Researcher: The target is a glutaredoxin domain-containing protein: MKTLKNVVIYTKDHCPFCARVKNYLTSEKVDFKQIRVDDDPKTYLELKERTNLQTVPQVFVDGEFIGSATDFFSWIDG

The starting antibody Fv, with heavy chain (HC) and light chain (LC) each numbered sequentially, is: VH: EVQLQQSGPELVKPGASVKISCKASGYTFTKYFMNWVKQSHGKNLEWIGLIRPKKGSTRYNQKFKGKATLTVDKSSRTAYMELLSLTSEDSAVYYCARENLGHGSLAVWGAGTTVTVSS VL: DIQMTQTTSSLSASLGDRVTISCRASQDIREVLHWYQQKPDGTVNLLIFYADFLQSGVPSRFSGSGSGTDYSLTISNLEQEDIATYFCQQAYSSPLTFGGGTKLEIK

A model of the two together, with the target as the first chain:
């Protein structure tokens, strides 16, 4: 079972994959920090450069980059 | 188990250059960005820049463009920083530090390499 | 560039005390703020990331708080091993920038 500690997720409004991750975390009663990139293109550009992932959500667990929503749920199941 | 082993101290003349190394172990080298930090007079910390080992792409603090050059050798899992045209202001301790990917927290630090520039 | 200010450059406290170290950013950094401990021998440890997440392996007597421009690190039940200089660092915007440090001494 994966430990869901210190979760940070980068998101946008109107993002179904973002909602899926947030809903999962809420249902598991996991506290998380959300960083919205909708009105912050500088932060989003720097994030994409650091992770080489061009979309949201981008999920971090306990200081480790997990990836997209797909990567997160694969990581959870693994 | 994650470790960053830095090369030993350097005593150099003004105008010379120096290349210091940071060998990584205990993790997948290409997965994480390597950062370099300068510490002057035992207190002030300044971010020099970072390199993504997978592609070798870099990002520099504008202050250090032309002074520092960051490279990696993936086969030896080693990051390098070369400092050019040394002056006494370059005398400092230089750290390599691996960030947790994508959020700029420097989770693992090397022990530092002291560079002393003397005439 | 975002300036990080630690107005207290040194602090003296007694074993068992609770101390608070402050850090101010020149603009809103949206809690993308990290804390480091540098021991006298030069060893640097990440303590807190994203303002209040405790790094794995760090004692729970360390905690972080704050938002916007104002952040703090709290050490409860101060121990001898906590003699160090403490730095804040923002990662909201490039270049990454550090506070000037707060040196903690045990009297």

Modeller: All structures and outcomes here are computed, not measured, with each effect coming from a comparison of predicted interface scores.

Researcher: What does HC N100->H do?

Modeller: Computed binding stays about level, so the starting design remains the running best. Histidine rests against target G63 as asparagine does, while HC Y32 loses its packing on target E64.

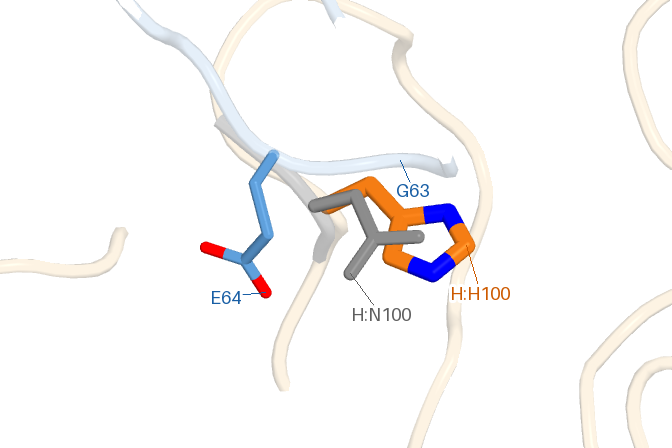
HC N100->H near target G63 and E64, with the old side chain gray, the new one orange and target residues blue. Dashes in these pictures mark polar contacts in a single prediction; only those that persist from model to model count as bonds in the text.

Researcher: And HC N100->S with LC F49->Y, Y50->Q and L96->W?

Modeller: That is a large predicted loss, with no reliable placement on the target. The original LC F49 contacts target N6, D62 and G63, and LC Y50 covers target V8, K33 and I35 while hydrogen-bonding to Y10. Disturbing that patch may matter, but the four mutations cannot be separated.

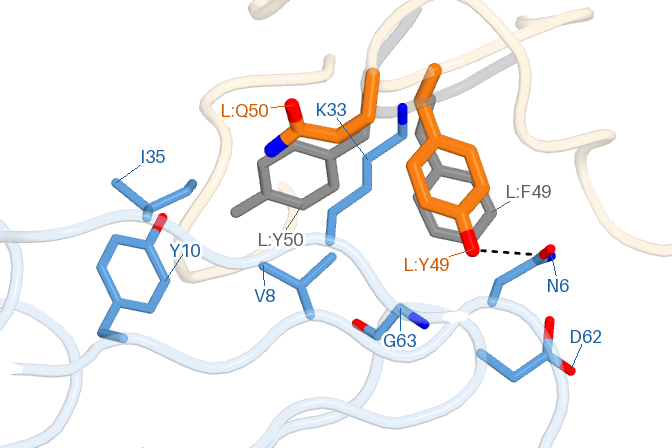
LC Y50->Q and F49->Y beside target N6, V8, Y10, K33 and G63.

Researcher: What about HC Y32->F, G102->L and G104->W with LC Y50->L?

Modeller: This variant comes out far ahead in the prediction and becomes the running best. Two HC CDR3 glycines that only graze the target gain side chains: L102 packs against target V8, Y10 and F60, and W104 against target E46 and R50. HC position 32 loses its hydrogen bond to target E64, and the smaller LC L50 keeps only target K33. Covering the hydrophobic strand residues plausibly outweighs those losses, though no mutation is isolated.

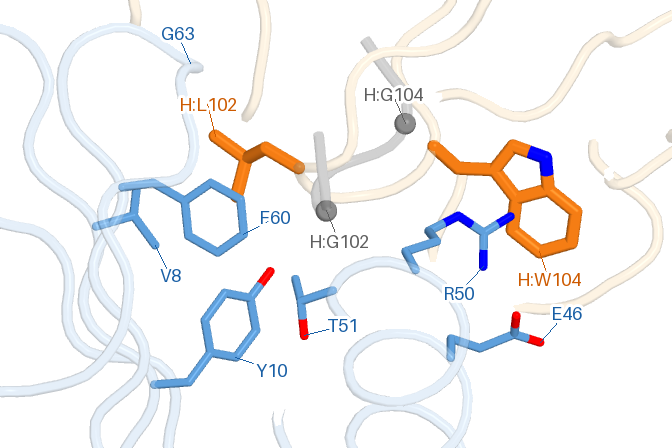
HC G102->L and G104->W with target V8, Y10, E46, R50 and F60.

Researcher: How does HC L101->F fare on that background?

Modeller: It is inferior by the score. Leucine touches target R50 and F65; phenylalanine keeps R50 but trades F65 for F60, and LC F49 leaves target G63. The rigid ring may fit this spot less well.

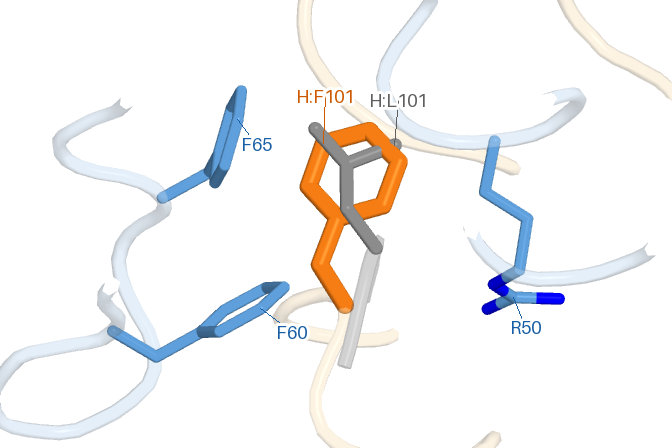
HC L101->F among target R50, F60 and F65.

Researcher: And LC V32->R?

Modeller: Computed binding goes up, making this the running best. Valine has no consistent contact, whereas arginine reaches target D40 for a salt bridge and hydrogen-bonds to target T43. These links apparently outweigh a lost salt bridge between LC E31 and target K33.

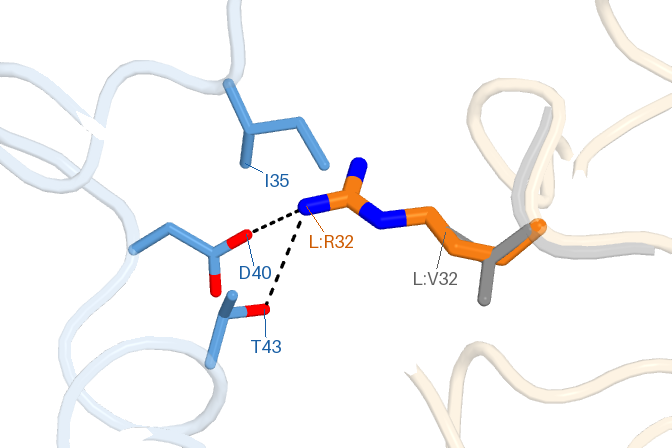
LC V32->R near target D40 and T43.

Researcher: What happens with HC E99->P, N100->G, H103->E and W104->G?

Modeller: The variant falls far behind in the prediction. Proline gives up the salt bridge from HC E99 to target R50, and glycine removes the packing of HC W104 on target E46 and R50. HC E103 keeps histidine's hydrogen bond to target Y10. Lost contacts around R50, or an altered loop shape, could be responsible.

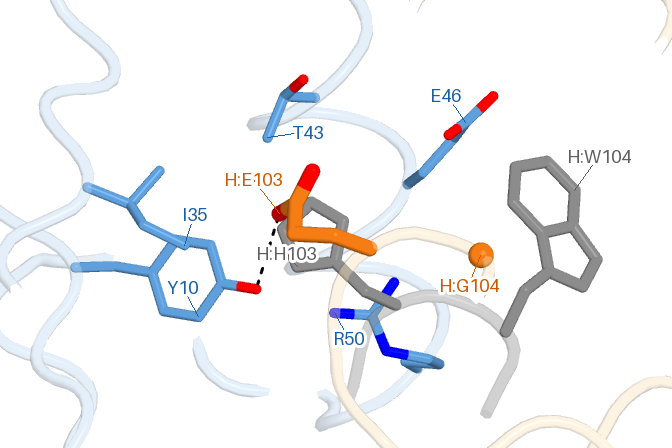
HC H103->E and W104->G with target Y10, E46 and R50.

Researcher: Next, HC R59->M, N100->Q and L102->P with LC D52->E?

Modeller: Computed binding drops sharply, and the antibody shifts on the target. Neutral methionine loses the salt bridges from HC R59 to target E46 and E49, while LC E52, despite keeping the charge, loses aspartate's bridge to target K33. HC P102 trades target V8 for L47. New contacts around target G63 and E64 do not appear to compensate.

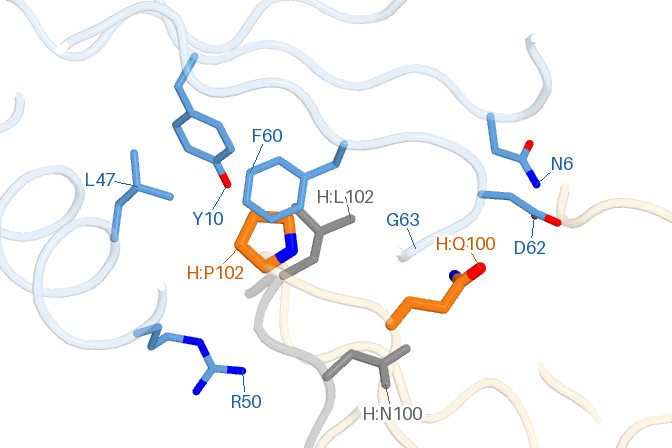
HC L102->P and N100->Q near target Y10, L47, F60 and G63.

Researcher: How about HC F33->Y with LC L54->Y?

Modeller: The pair gives a predicted loss. HC Y33 still lies against target R50 and adds a hydrogen bond to the backbone of target E49. LC Y54 keeps the backbone bond to target N6 and adds packing on target K5. Although LC F49 leaves target G63, the contacts do not clearly explain the result.

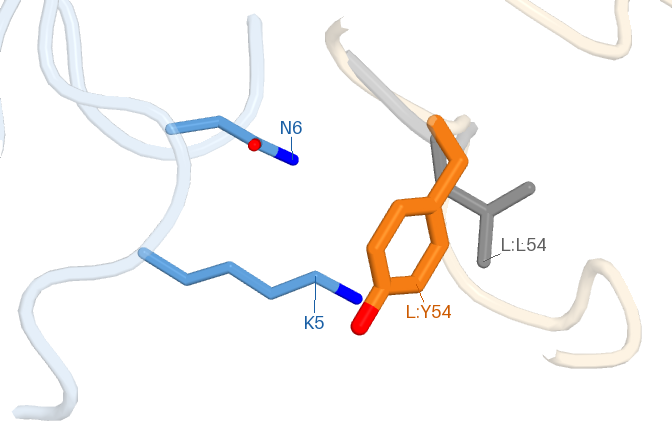
LC L54->Y beside target K5 and N6.

Researcher: And HC R59->D and L101->M with LC L50->I and Y92->W?

Modeller: By the score, this variant is inferior. HC M101 adds target T51 to leucine's contacts, LC I50 stays on target K33, and LC W92 gains a backbone hydrogen bond to target K42. However, aspartate at HC 59 reverses the charge facing target E46 and E49 and loses both salt bridges, a likely cost.

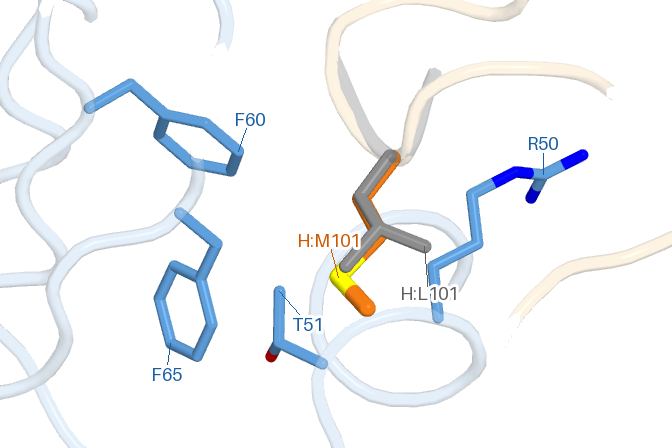
HC L101->M among target R50, T51, F60 and F65.

Researcher: What of HC R59->Y, E99->W and L101->Y with LC F49->Q?

Modeller: The predicted loss is large, and the binding position moves. Aromatics at HC 59 and 99 give up the salt bridges to target E46, E49 and R50. HC Y101 hydrogen-bonds to the backbone of target R50 but leaves target F60 and F65, and LC Q49 loses target N6 and G63. Bulk seems a poor substitute for charge pairing here.

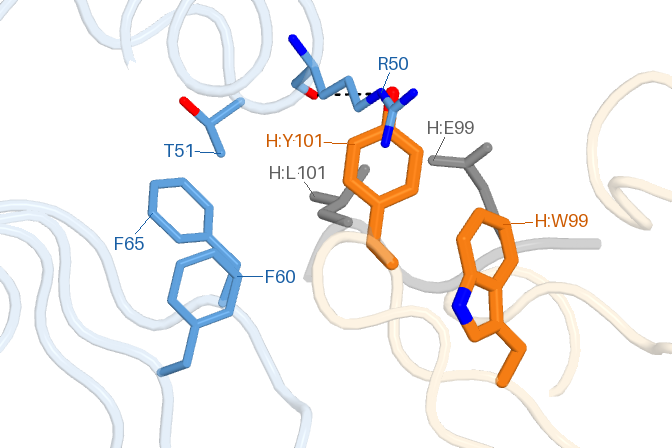
HC L101->Y and E99->W with target R50, T51, F60 and F65.

Researcher: What do HC N100->S and H103->E do as a pair?

Modeller: They come out ahead in the prediction and enter the running best. Serine makes no lasting contact, where asparagine only brushes target G63. Glutamate keeps the hydrogen bond and packing with target Y10 and adds target I35. LC Y92 gains a backbone bond to target K42, though HC W104 leaves target E46. Both mutations appear in earlier losing variants, so a combination's loss need not apply to each part.

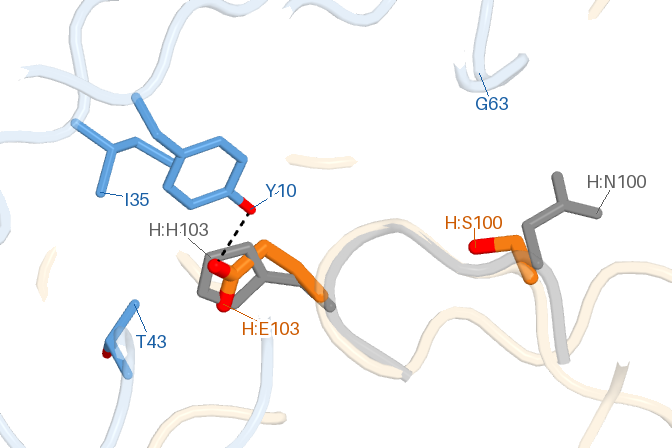
HC H103->E and N100->S near target Y10, I35 and G63.

Researcher: And HC L102->K with LC E31->N, R32->E and Y92->V?

Modeller: Computed binding goes down steeply, and no dependable complex emerges. Lysine puts a charge where HC L102 meets target V8, Y10 and F60, and glutamate replaces LC R32 opposite the acidic target D40. Either mismatch could be costly, though the other mutations may contribute.

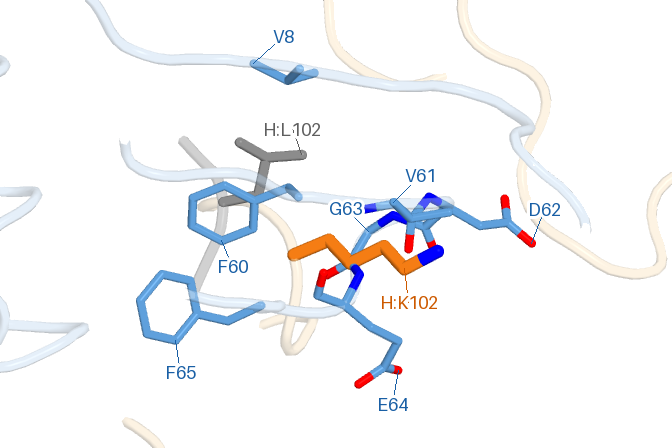
HC L102->K near target V8, F60 and F65, with the variant laid onto the earlier design's pose.

Researcher: What about HC F33->Y and R52->K with LC F53->Y and Y92->D?

Modeller: This is a predicted gain and becomes the running best. Both tyrosines keep their ring packing and add hydrogen bonds to the target backbone: HC Y33 at E49, and LC Y53 at V7 and K33. HC K52 forms a salt bridge with target E49, which arginine hardly reaches. LC D92 keeps the backbone bond to target K42 but loses the packing there. The added polar links probably help, though the credit cannot be divided.

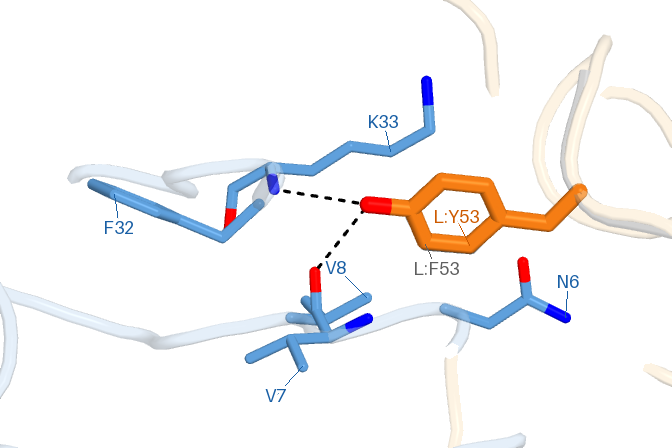
LC F53->Y along target N6, V7, V8, F32 and K33.

Researcher: And HC Y33->I alone?

Modeller: It comes out behind in the prediction. Isoleucine still touches target R50 but cannot hydrogen-bond to the backbone of target E49. That suggests the hydroxyl, the ring or both are useful.

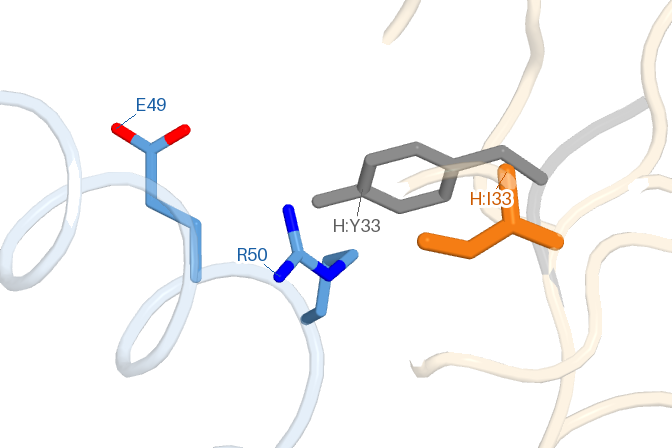
HC Y33->I beside target E49 and R50.

Researcher: How does HC L102->M with LC Y53->G do?

Modeller: Computed binding goes down. Methionine keeps leucine's contacts with target V8, Y10 and F60. Glycine loses all of tyrosine's packing on target N6, V7, V8 and K33, along with both hydrogen bonds, making it the likelier cause.

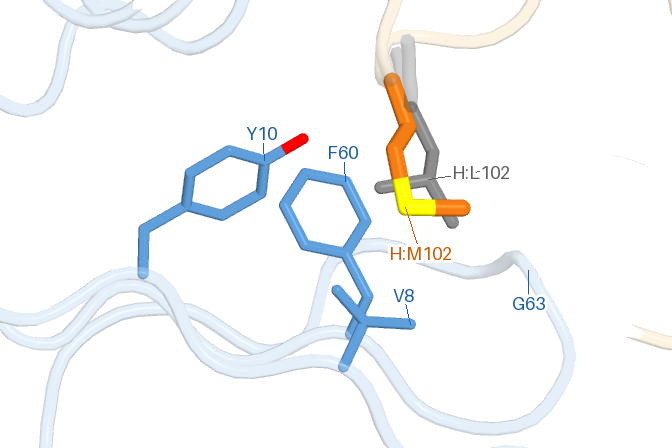
HC L102->M with target V8, Y10 and F60.

Researcher: Which design is best overall, and what does this target want?

Modeller: The best carries HC Y32->F, F33->Y, R52->K, N100->S, G102->L, H103->E and G104->W, with LC V32->R, Y50->L, F53->Y and Y92->D. It is far superior to the start by the score, with a confidently predicted interface: VH: EVQLQQSGPELVKPGASVKISCKASGYTFTKFYMNWVKQSHGKNLEWIGLIKPKKGSTRYNQKFKGKATLTVDKSSRTAYMELLSLTSEDSAVYYCARESLLEWSLAVWGAGTTVTVSS VL: DIQMTQTTSSLSASLGDRVTISCRASQDIRERLHWYQQKPDGTVNLLIFLADYLQSGVPSRFSGSGSGTDYSLTISNLEQEDIATYFCQQADSSPLTFGGGTKLEIK

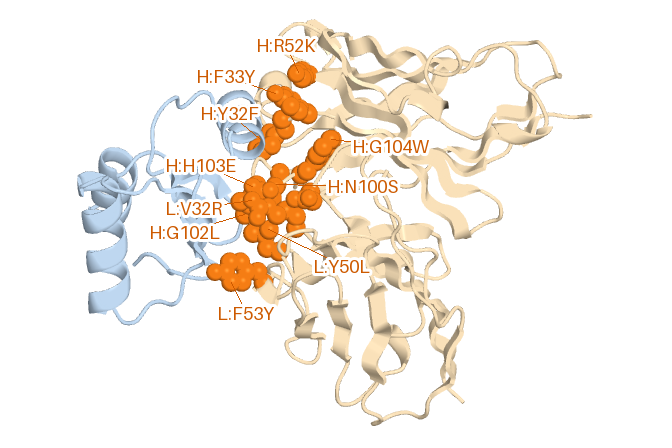
The final complex, with the target pale blue, the binder pale orange and side chains that differ from the start as orange spheres.

Modeller: The predictions favor leucines at HC 101 and 102 over target V8, Y10, F60 and F65, with HC E103 hydrogen-bonding to target Y10. They favor tyrosines at HC 33 and LC 53, which both pack and bond to the target backbone. Around these, they favor complementary charges: HC K52 for target E49, HC R59 for target E46 and E49, HC E99 for target R50, LC R30 and R32 for target D40, and LC D52 for target K33.

They disfavor aromatics at HC 101, isoleucine at HC 33, removing the LC 53 side chain, proline or lysine at HC 102, and removing or reversing the charges at HC 59, HC 99 and LC 32. Most of this rests on combined mutations, with only LC V32->R isolated as a predicted gain.